The target was a DUF5615 domain-containing protein from Runella.

Target sequence: MKFLLDENLPSYYSEVFCIDKNHEGFHVSDYGLTNTPDDVIRVFAQANGFTIVTFDLDFSRLAALNNEAKPSVLTFRTSKMSKTFLKSFVENHLSELLPYLETGATVTVDDRKIRIKQLPF

Starting binder sequence: QRIPMTPDQKLIARVYRALHSEDPEERVQAIIDNASPDGRALIFAFLAMSDLDRADWMLENGEEVEIDLNQ

The two are predicted to dock like this:
Amino acid sequence: MKFLLDENLPSYYSEVFCIDKNHEGFHVSDYGLTNTPDDVIRVFAQANGFTIVTFDLDFSRLAALNNEAKPSVLTFRTSKMSKTFLKSFVENHLSELLPYLETGATVTVDDRKIRIKQLPF
Amino acid sequence: QRIPMTPDQKLIARVYRALHSEDPEERVQAIIDNASPDGRALIFAFLAMSDLDRADWMLENGEEVEIDLNQ
Repeated sequence: MKFLLDENLPSYYSEVFCIDKNHEGFHVSDYGLTNTPDDVIRVFAQANGFTIVTFDLDFSRLAALNNEAKPSVLTFRTSKMSKTFLKSFVENHLSELLPYLETGATVTVDDRKIRIKQLPF
Repeated sequence: QRIPMTPDQKLIARVYRALHSEDPEERVQAIIDNASPDGRALIFAFLAMSDLDRADWMLENGEEVEIDLNQ
């Protein structure tokens, strides 16, 4: 599965998704999409088969507004965000999320729960 | 753990899907016409929301699966 990190995450965090040979991590800067409207990034991710990874709610709101299955959105709303945290999360939880992300979902991670909503609604 | 929608949430989810259909006015009206008086009140309140408020409502009230992180 391909993951696209938005510009609010450090670009080097994308390598966390490259640990598994079945997954690839990218950042919006890899495609010249910094300072780009979020809806343009959403359309790019949809056309190229990316799951969006973000630290704010804007992409999950766009997913709900458009009400399409893809792109899937993985949103972190944790009190802490570090590469070490993200690596641990991917190692411990990504495999369970993959069936939902593959079919289309918005996934929100906070300190207590992972909340998965299938798209379209 | 799957968290199912209540009957009211299912009704509003049908309205939200109808709003994104090819014939939104016709499909929404059909849902209104077949709803109970309490259901119609919910539909009208939902339709009075902005597009963003309706999307936020679906994000908070749609069917979900939860996984506890055991902190």

All structures and binding changes described here were computed predictions, and nothing was measured in the lab.

## Step 1: L69M

L69M left predicted binding about level with the starting design. In this binder loop, leucine lay against target H93 and R112 through I114, with a backbone hydrogen bond to R112. Methionine kept all that and reached F85, F89, V109 and D111, but the added reach brought no benefit, so leucine stayed.

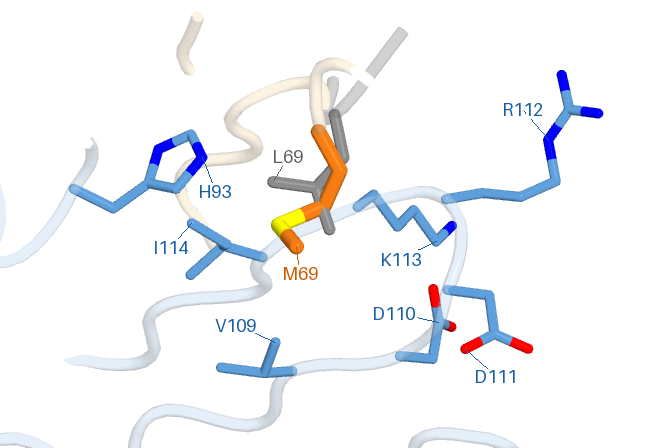
L69M near target H93 and R112 to I114, with the old side chain gray, the new one orange and target residues blue. Only one of the repeated predictions is pictured each time, with dashes for its possible hydrogen bonds; the text follows the consensus of the predictions, so the two can differ.

## Step 2: Y16S

Y16S was predicted to bind far more weakly. The tyrosine in binder helix 1 hydrogen-bonded to the backbone of target A64 and rested against N67 and F121, whereas serine made no lasting contact. Binder H20 also lost its hydrogen bond, and A55 and L59 slipped off target A64, suggesting that the tyrosine helped seat its neighbors.

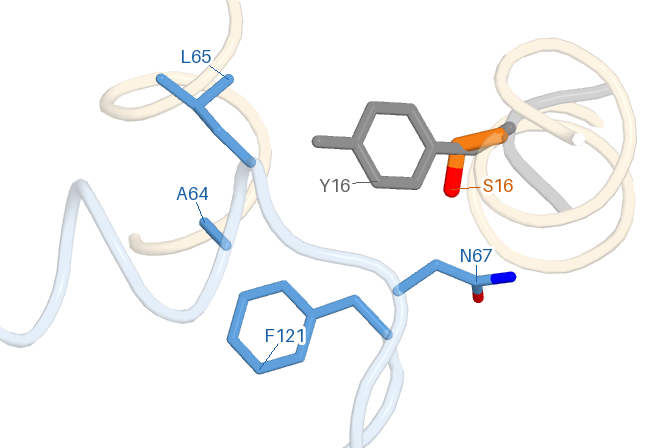
Y16S beside target A64, N67 and F121.

## Step 3: L52I

L52I ranked about the same and was not kept. Leucine in binder helix 4 leaned on target R61, while isoleucine only grazed R61 and L65. That packing apparently mattered little.

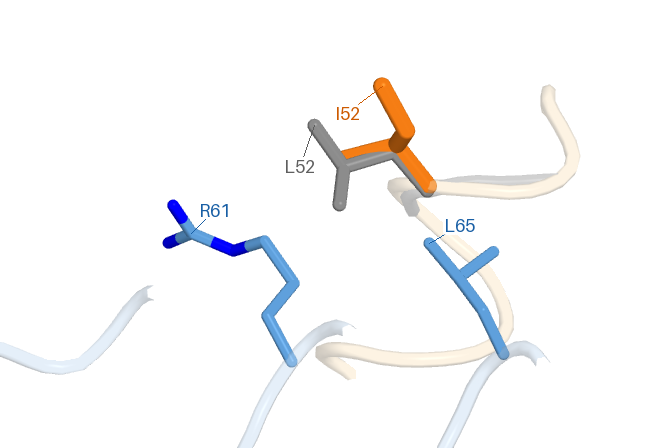
L52I with target R61 and L65.

## Step 4: H20T

H20T came out far behind in the prediction. The helix 1 histidine had hydrogen-bonded to the backbone of target L65 and touched N67. With threonine, the binder could not be placed reliably, perhaps because the short, branched side chain could not span that gap.

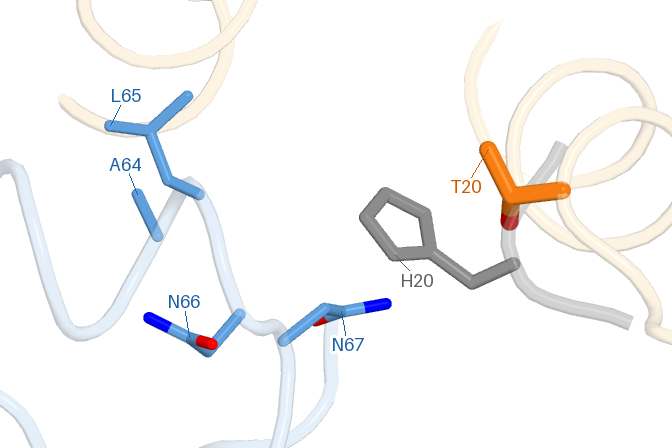
H20T, overlaid on the earlier design's pose, near target L65 and N67.

## Step 5: E63Y/D68N

E63Y/D68N produced a large predicted loss. Both original residues only brushed the target. The new loop tyrosine lay against target R115, the strand asparagine stayed peripheral, and binder L59 lost its backbone hydrogen bond to target K117. Removing two negative charges beside a basic surface may have hurt, though neither change was tested alone.

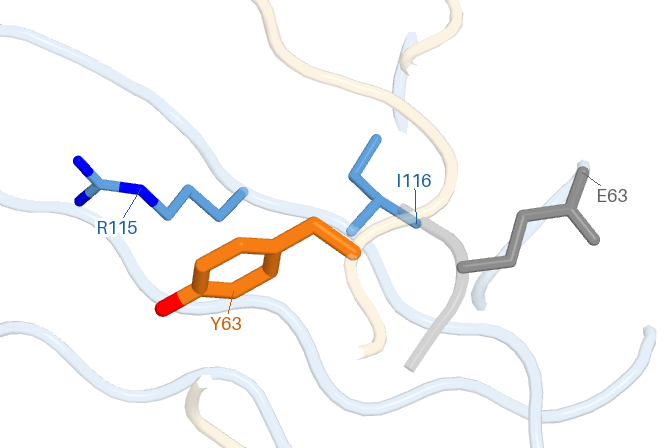
E63Y next to target R115 and I116.

## Step 6: R17K/E66K

R17K/E66K ranked far lower. R17 in binder helix 1 had rested on target F121, and E66 in strand 2 had formed a salt bridge with target K113. The variant had no dependable pose. Placing lysine opposite lysine was a plausible cause, but R17K could also have contributed.

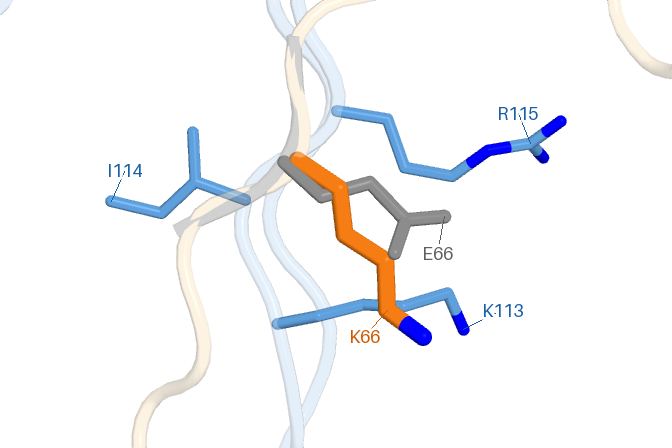
E66K opposite target K113, I114 and R115.

## Step 7: G62A

G62A was predicted to bind more tightly and became the running best. The glycine, in the loop after binder helix 4, offered only a backbone hydrogen bond to target K117. Alanine preserved it and added a methyl group against target F121, a small nonpolar contact that probably explained the gain.

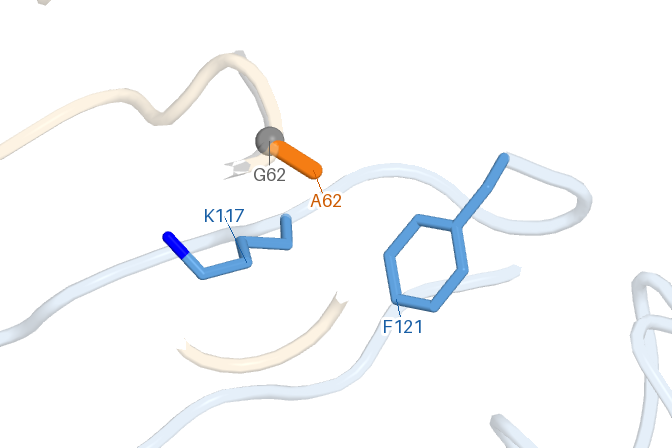
G62A beside target K117 and F121.

## Step 8: D56L

With D56L, the design fell behind the running best in the prediction. Aspartate in binder helix 4 formed a salt bridge with target R61. Leucine still touched the arginine, but packing apparently could not replace charge pairing.

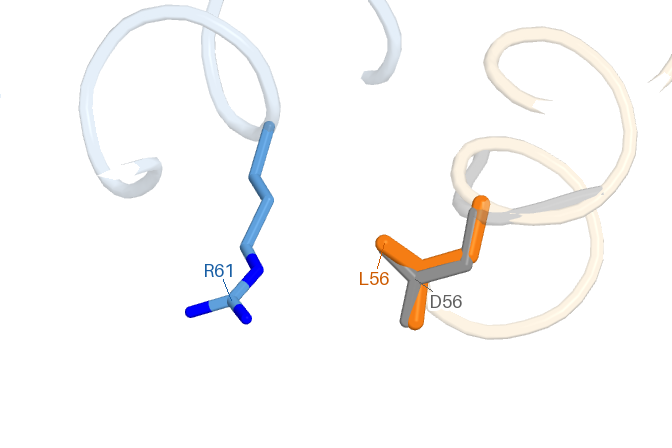
D56L facing target R61.

## Step 9: L52M/E64I

L52M/E64I gave a predicted gain, and both changes were carried forward. Methionine lay on target R61 as leucine had. In binder strand 2, isoleucine gave up glutamate's salt bridge to target K117 and packed against both R115 and K117, whose long side chains offer nonpolar surface.

Binder E66 also gained contact with target R115, while binder L59 left target S60 and binder A62 lost its hydrogen bond to K117. Isoleucine's preference for strands may have helped, but the credit could not be divided between the changes.

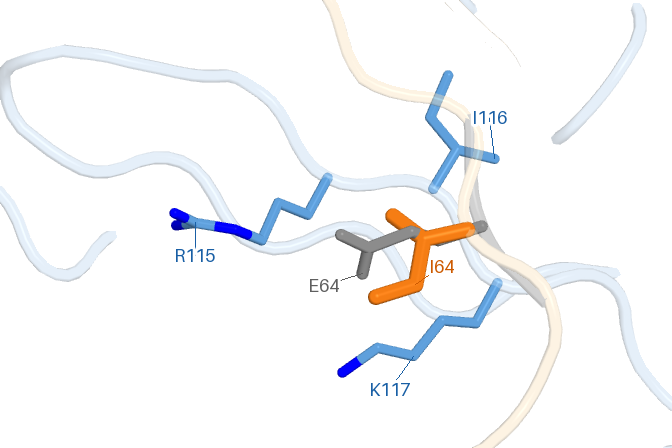
E64I alongside target R115, I116 and K117.

## Step 10: E63D

E63D ranked lower than the running best. Glutamate and aspartate in this binder loop both barely reached target I116 and K117, and the charge was unchanged. The contacts did not explain the loss.

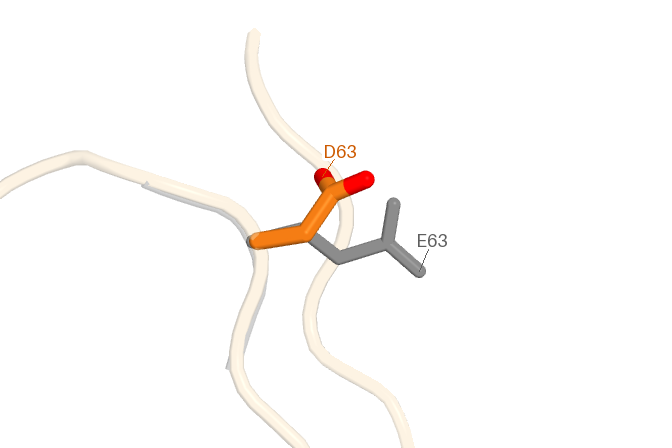
E63D, with no target residue near enough to be drawn.

## Step 11: H20F

H20F came out ahead in the prediction and became the running best. Phenylalanine gave up histidine's hydrogen bond to target L65 but lay against N66 as well as N67, and binder L59 gained contact with target F121. A snug fit of the flat ring seemed to outweigh the lost bond.

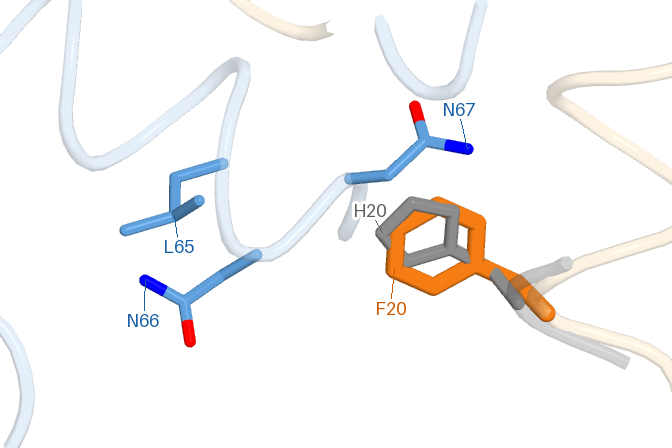
H20F near target L65, N66 and N67.

## Step 12: F20Y

For F20Y, the predicted loss was large. Where phenylalanine had covered target N66 and N67, tyrosine held no stable contact. The only chemical difference was a hydroxyl, which the site perhaps had no room for.

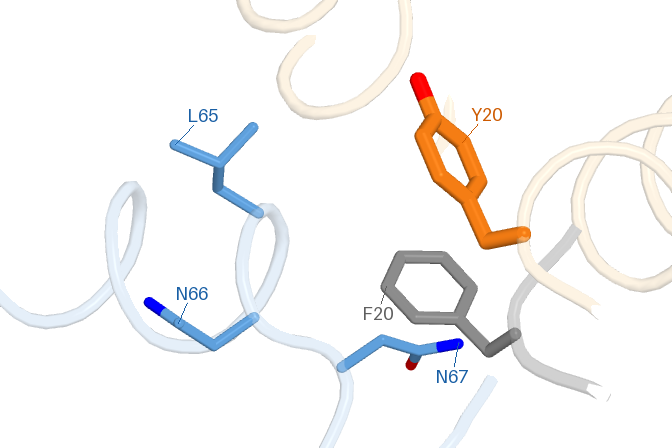
F20Y near target L65, N66 and N67.

## Step 13: F20L

F20L was predicted to bind more weakly. Leucine touched target N67 but not N66, and binder Y16 lost contact with target F121. Being hydrophobic was apparently not enough: position 20 seemed to suit a ring without a projecting hydroxyl.

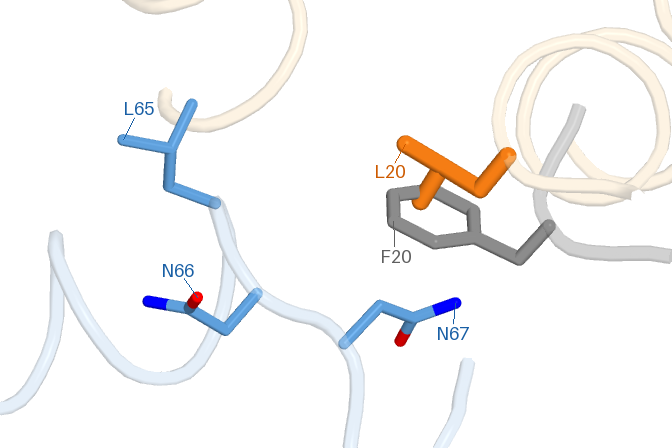
F20L near target L65, N66 and N67.

## Step 14: L59Q/I67K

L59Q/I67K came out behind in the prediction. Leucine in binder helix 4 packed against target R61, A64 and F121; glutamine lost R61 and hydrogen-bonded to S60. In strand 2, lysine kept the backbone pairing with target I114 but traded isoleucine's packing on E96 and I114 for I116.

Nearby binder contacts shifted too, with D68 gaining a salt bridge to target K113 and E66 losing its packing on R115. Both changes made a nonpolar side chain polar, and either could have been responsible.

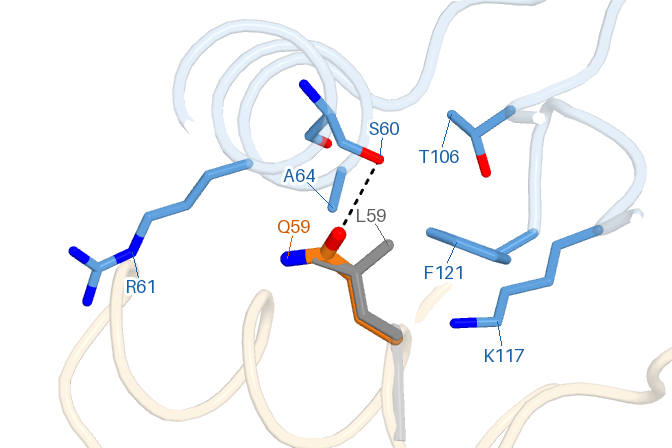
L59Q among target S60, R61, A64 and F121.

## Step 15: L59G/E66T

L59G/E66T was predicted to bind far more weakly. Glycine retained the backbone hydrogen bond to target K117 but none of leucine's packing, and may also have loosened the helix. Threonine lost glutamate's salt bridges to target K113 and R115. Their separate costs were unknown.

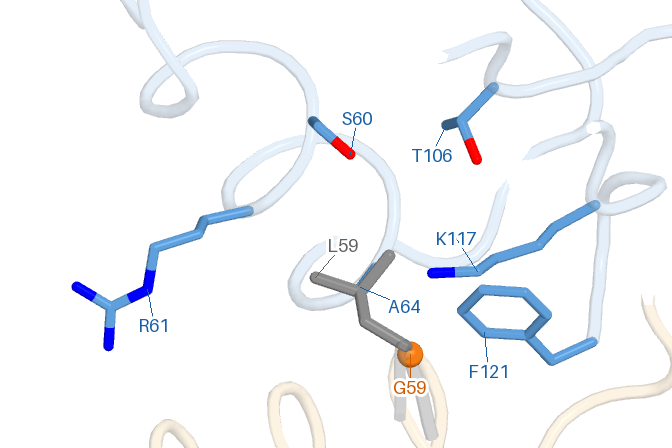
L59G among target R61, A64, K117 and F121.

## Step 16: L59E

L59E brought a predicted loss. Glutamate kept leucine's contacts with target R61, A64, F121 and K117 and even added a hydrogen bond to S60. The likely cost was stripping water from a charged group in a partly nonpolar site.

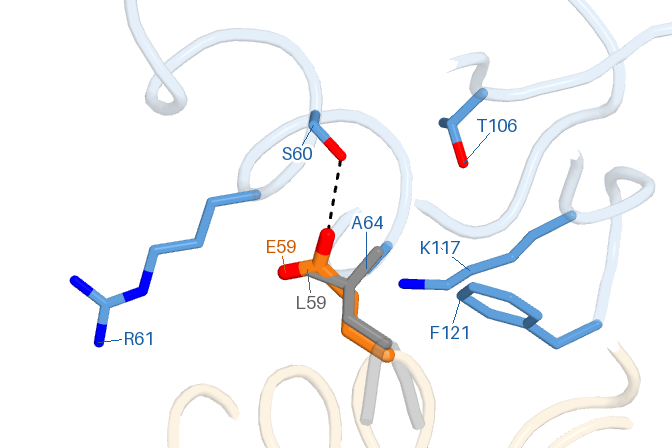
L59E among target S60, R61, A64 and F121.

## Step 17: L59N

L59N also ranked lower. Asparagine hydrogen-bonded to the backbone of target S60 and kept the bond to K117, but lost the packing on R61, A64 and F121. As with glutamate, a bond to S60 seemed a poor exchange for leucine's nonpolar bulk.

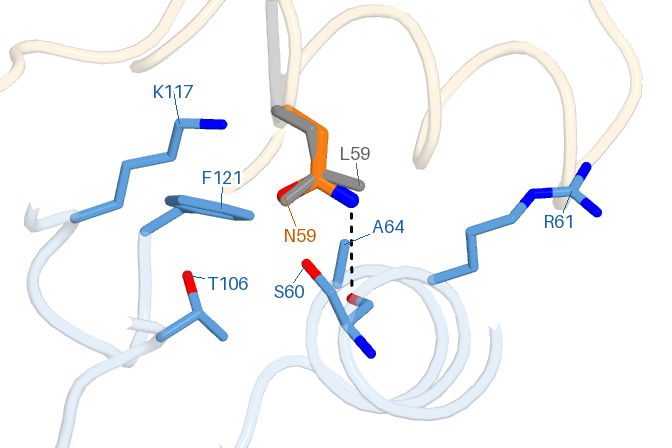
L59N among target S60, A64, K117 and F121.

## Step 18: A55V/L69M

A55V/L69M fell far behind in the prediction. Alanine in binder helix 4 sat against target A64 and L65, and valine additionally touched R61. Methionine again reached target F85 and F89, and binder D68 gained a salt bridge to target K113. Since L69M alone had been neutral, suspicion fell on valine crowding a tight spot, although that earlier test used the starting design.

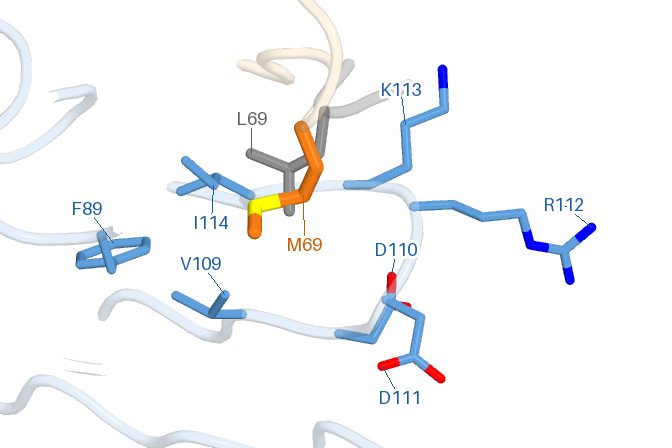
L69M near target F89, V109 and R112 to I114.

## What the target wanted

The best design overall came from step 11 and carried H20F/L52M/G62A/E64I. It was predicted to bind far more tightly than the start, with a confidently modelled interface.

Final binder sequence: QRIPMTPDQKLIARVYRALFSEDPEERVQAIIDNASPDGRALIFAFLAMSDMDRADWMLENAEIVEIDLNQ

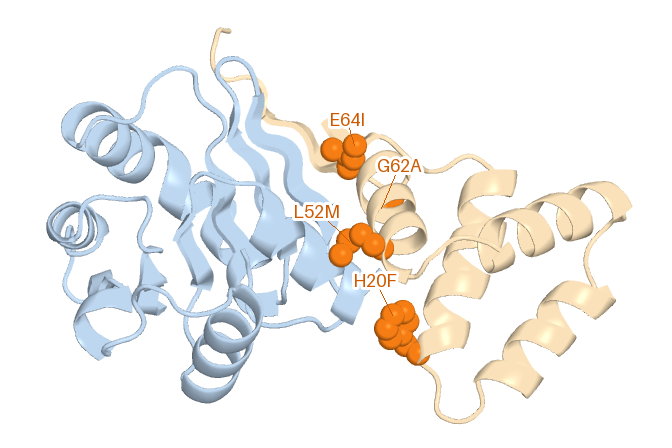
The final complex, with the target pale blue, the binder pale orange and side chains that differ from the start as orange spheres.

Around target A64 to N67 and F121, the predictions favored aromatic and nonpolar binder side chains: tyrosine at 16, phenylalanine at 20, leucine at 59 and alanine at 62. Position 55 probably needed to stay small. Binder R17 and M58 also lay on F121, though neither was changed alone.

Along target R112 to I116, the modelled binder paired its backbone through V65, I67 and L69, with I64 packed beside them. The predictions favored an acid at binder 56 facing target R61, and probably at 66 facing K113 and R115. Positions 52 and 69 tolerated the similar nonpolar residues tried.

The predictions disfavored serine at binder 16, threonine, leucine or tyrosine at 20, polar side chains at 59 and even the conservative aspartate at 63. Extra contacts alone did not reliably improve predicted binding.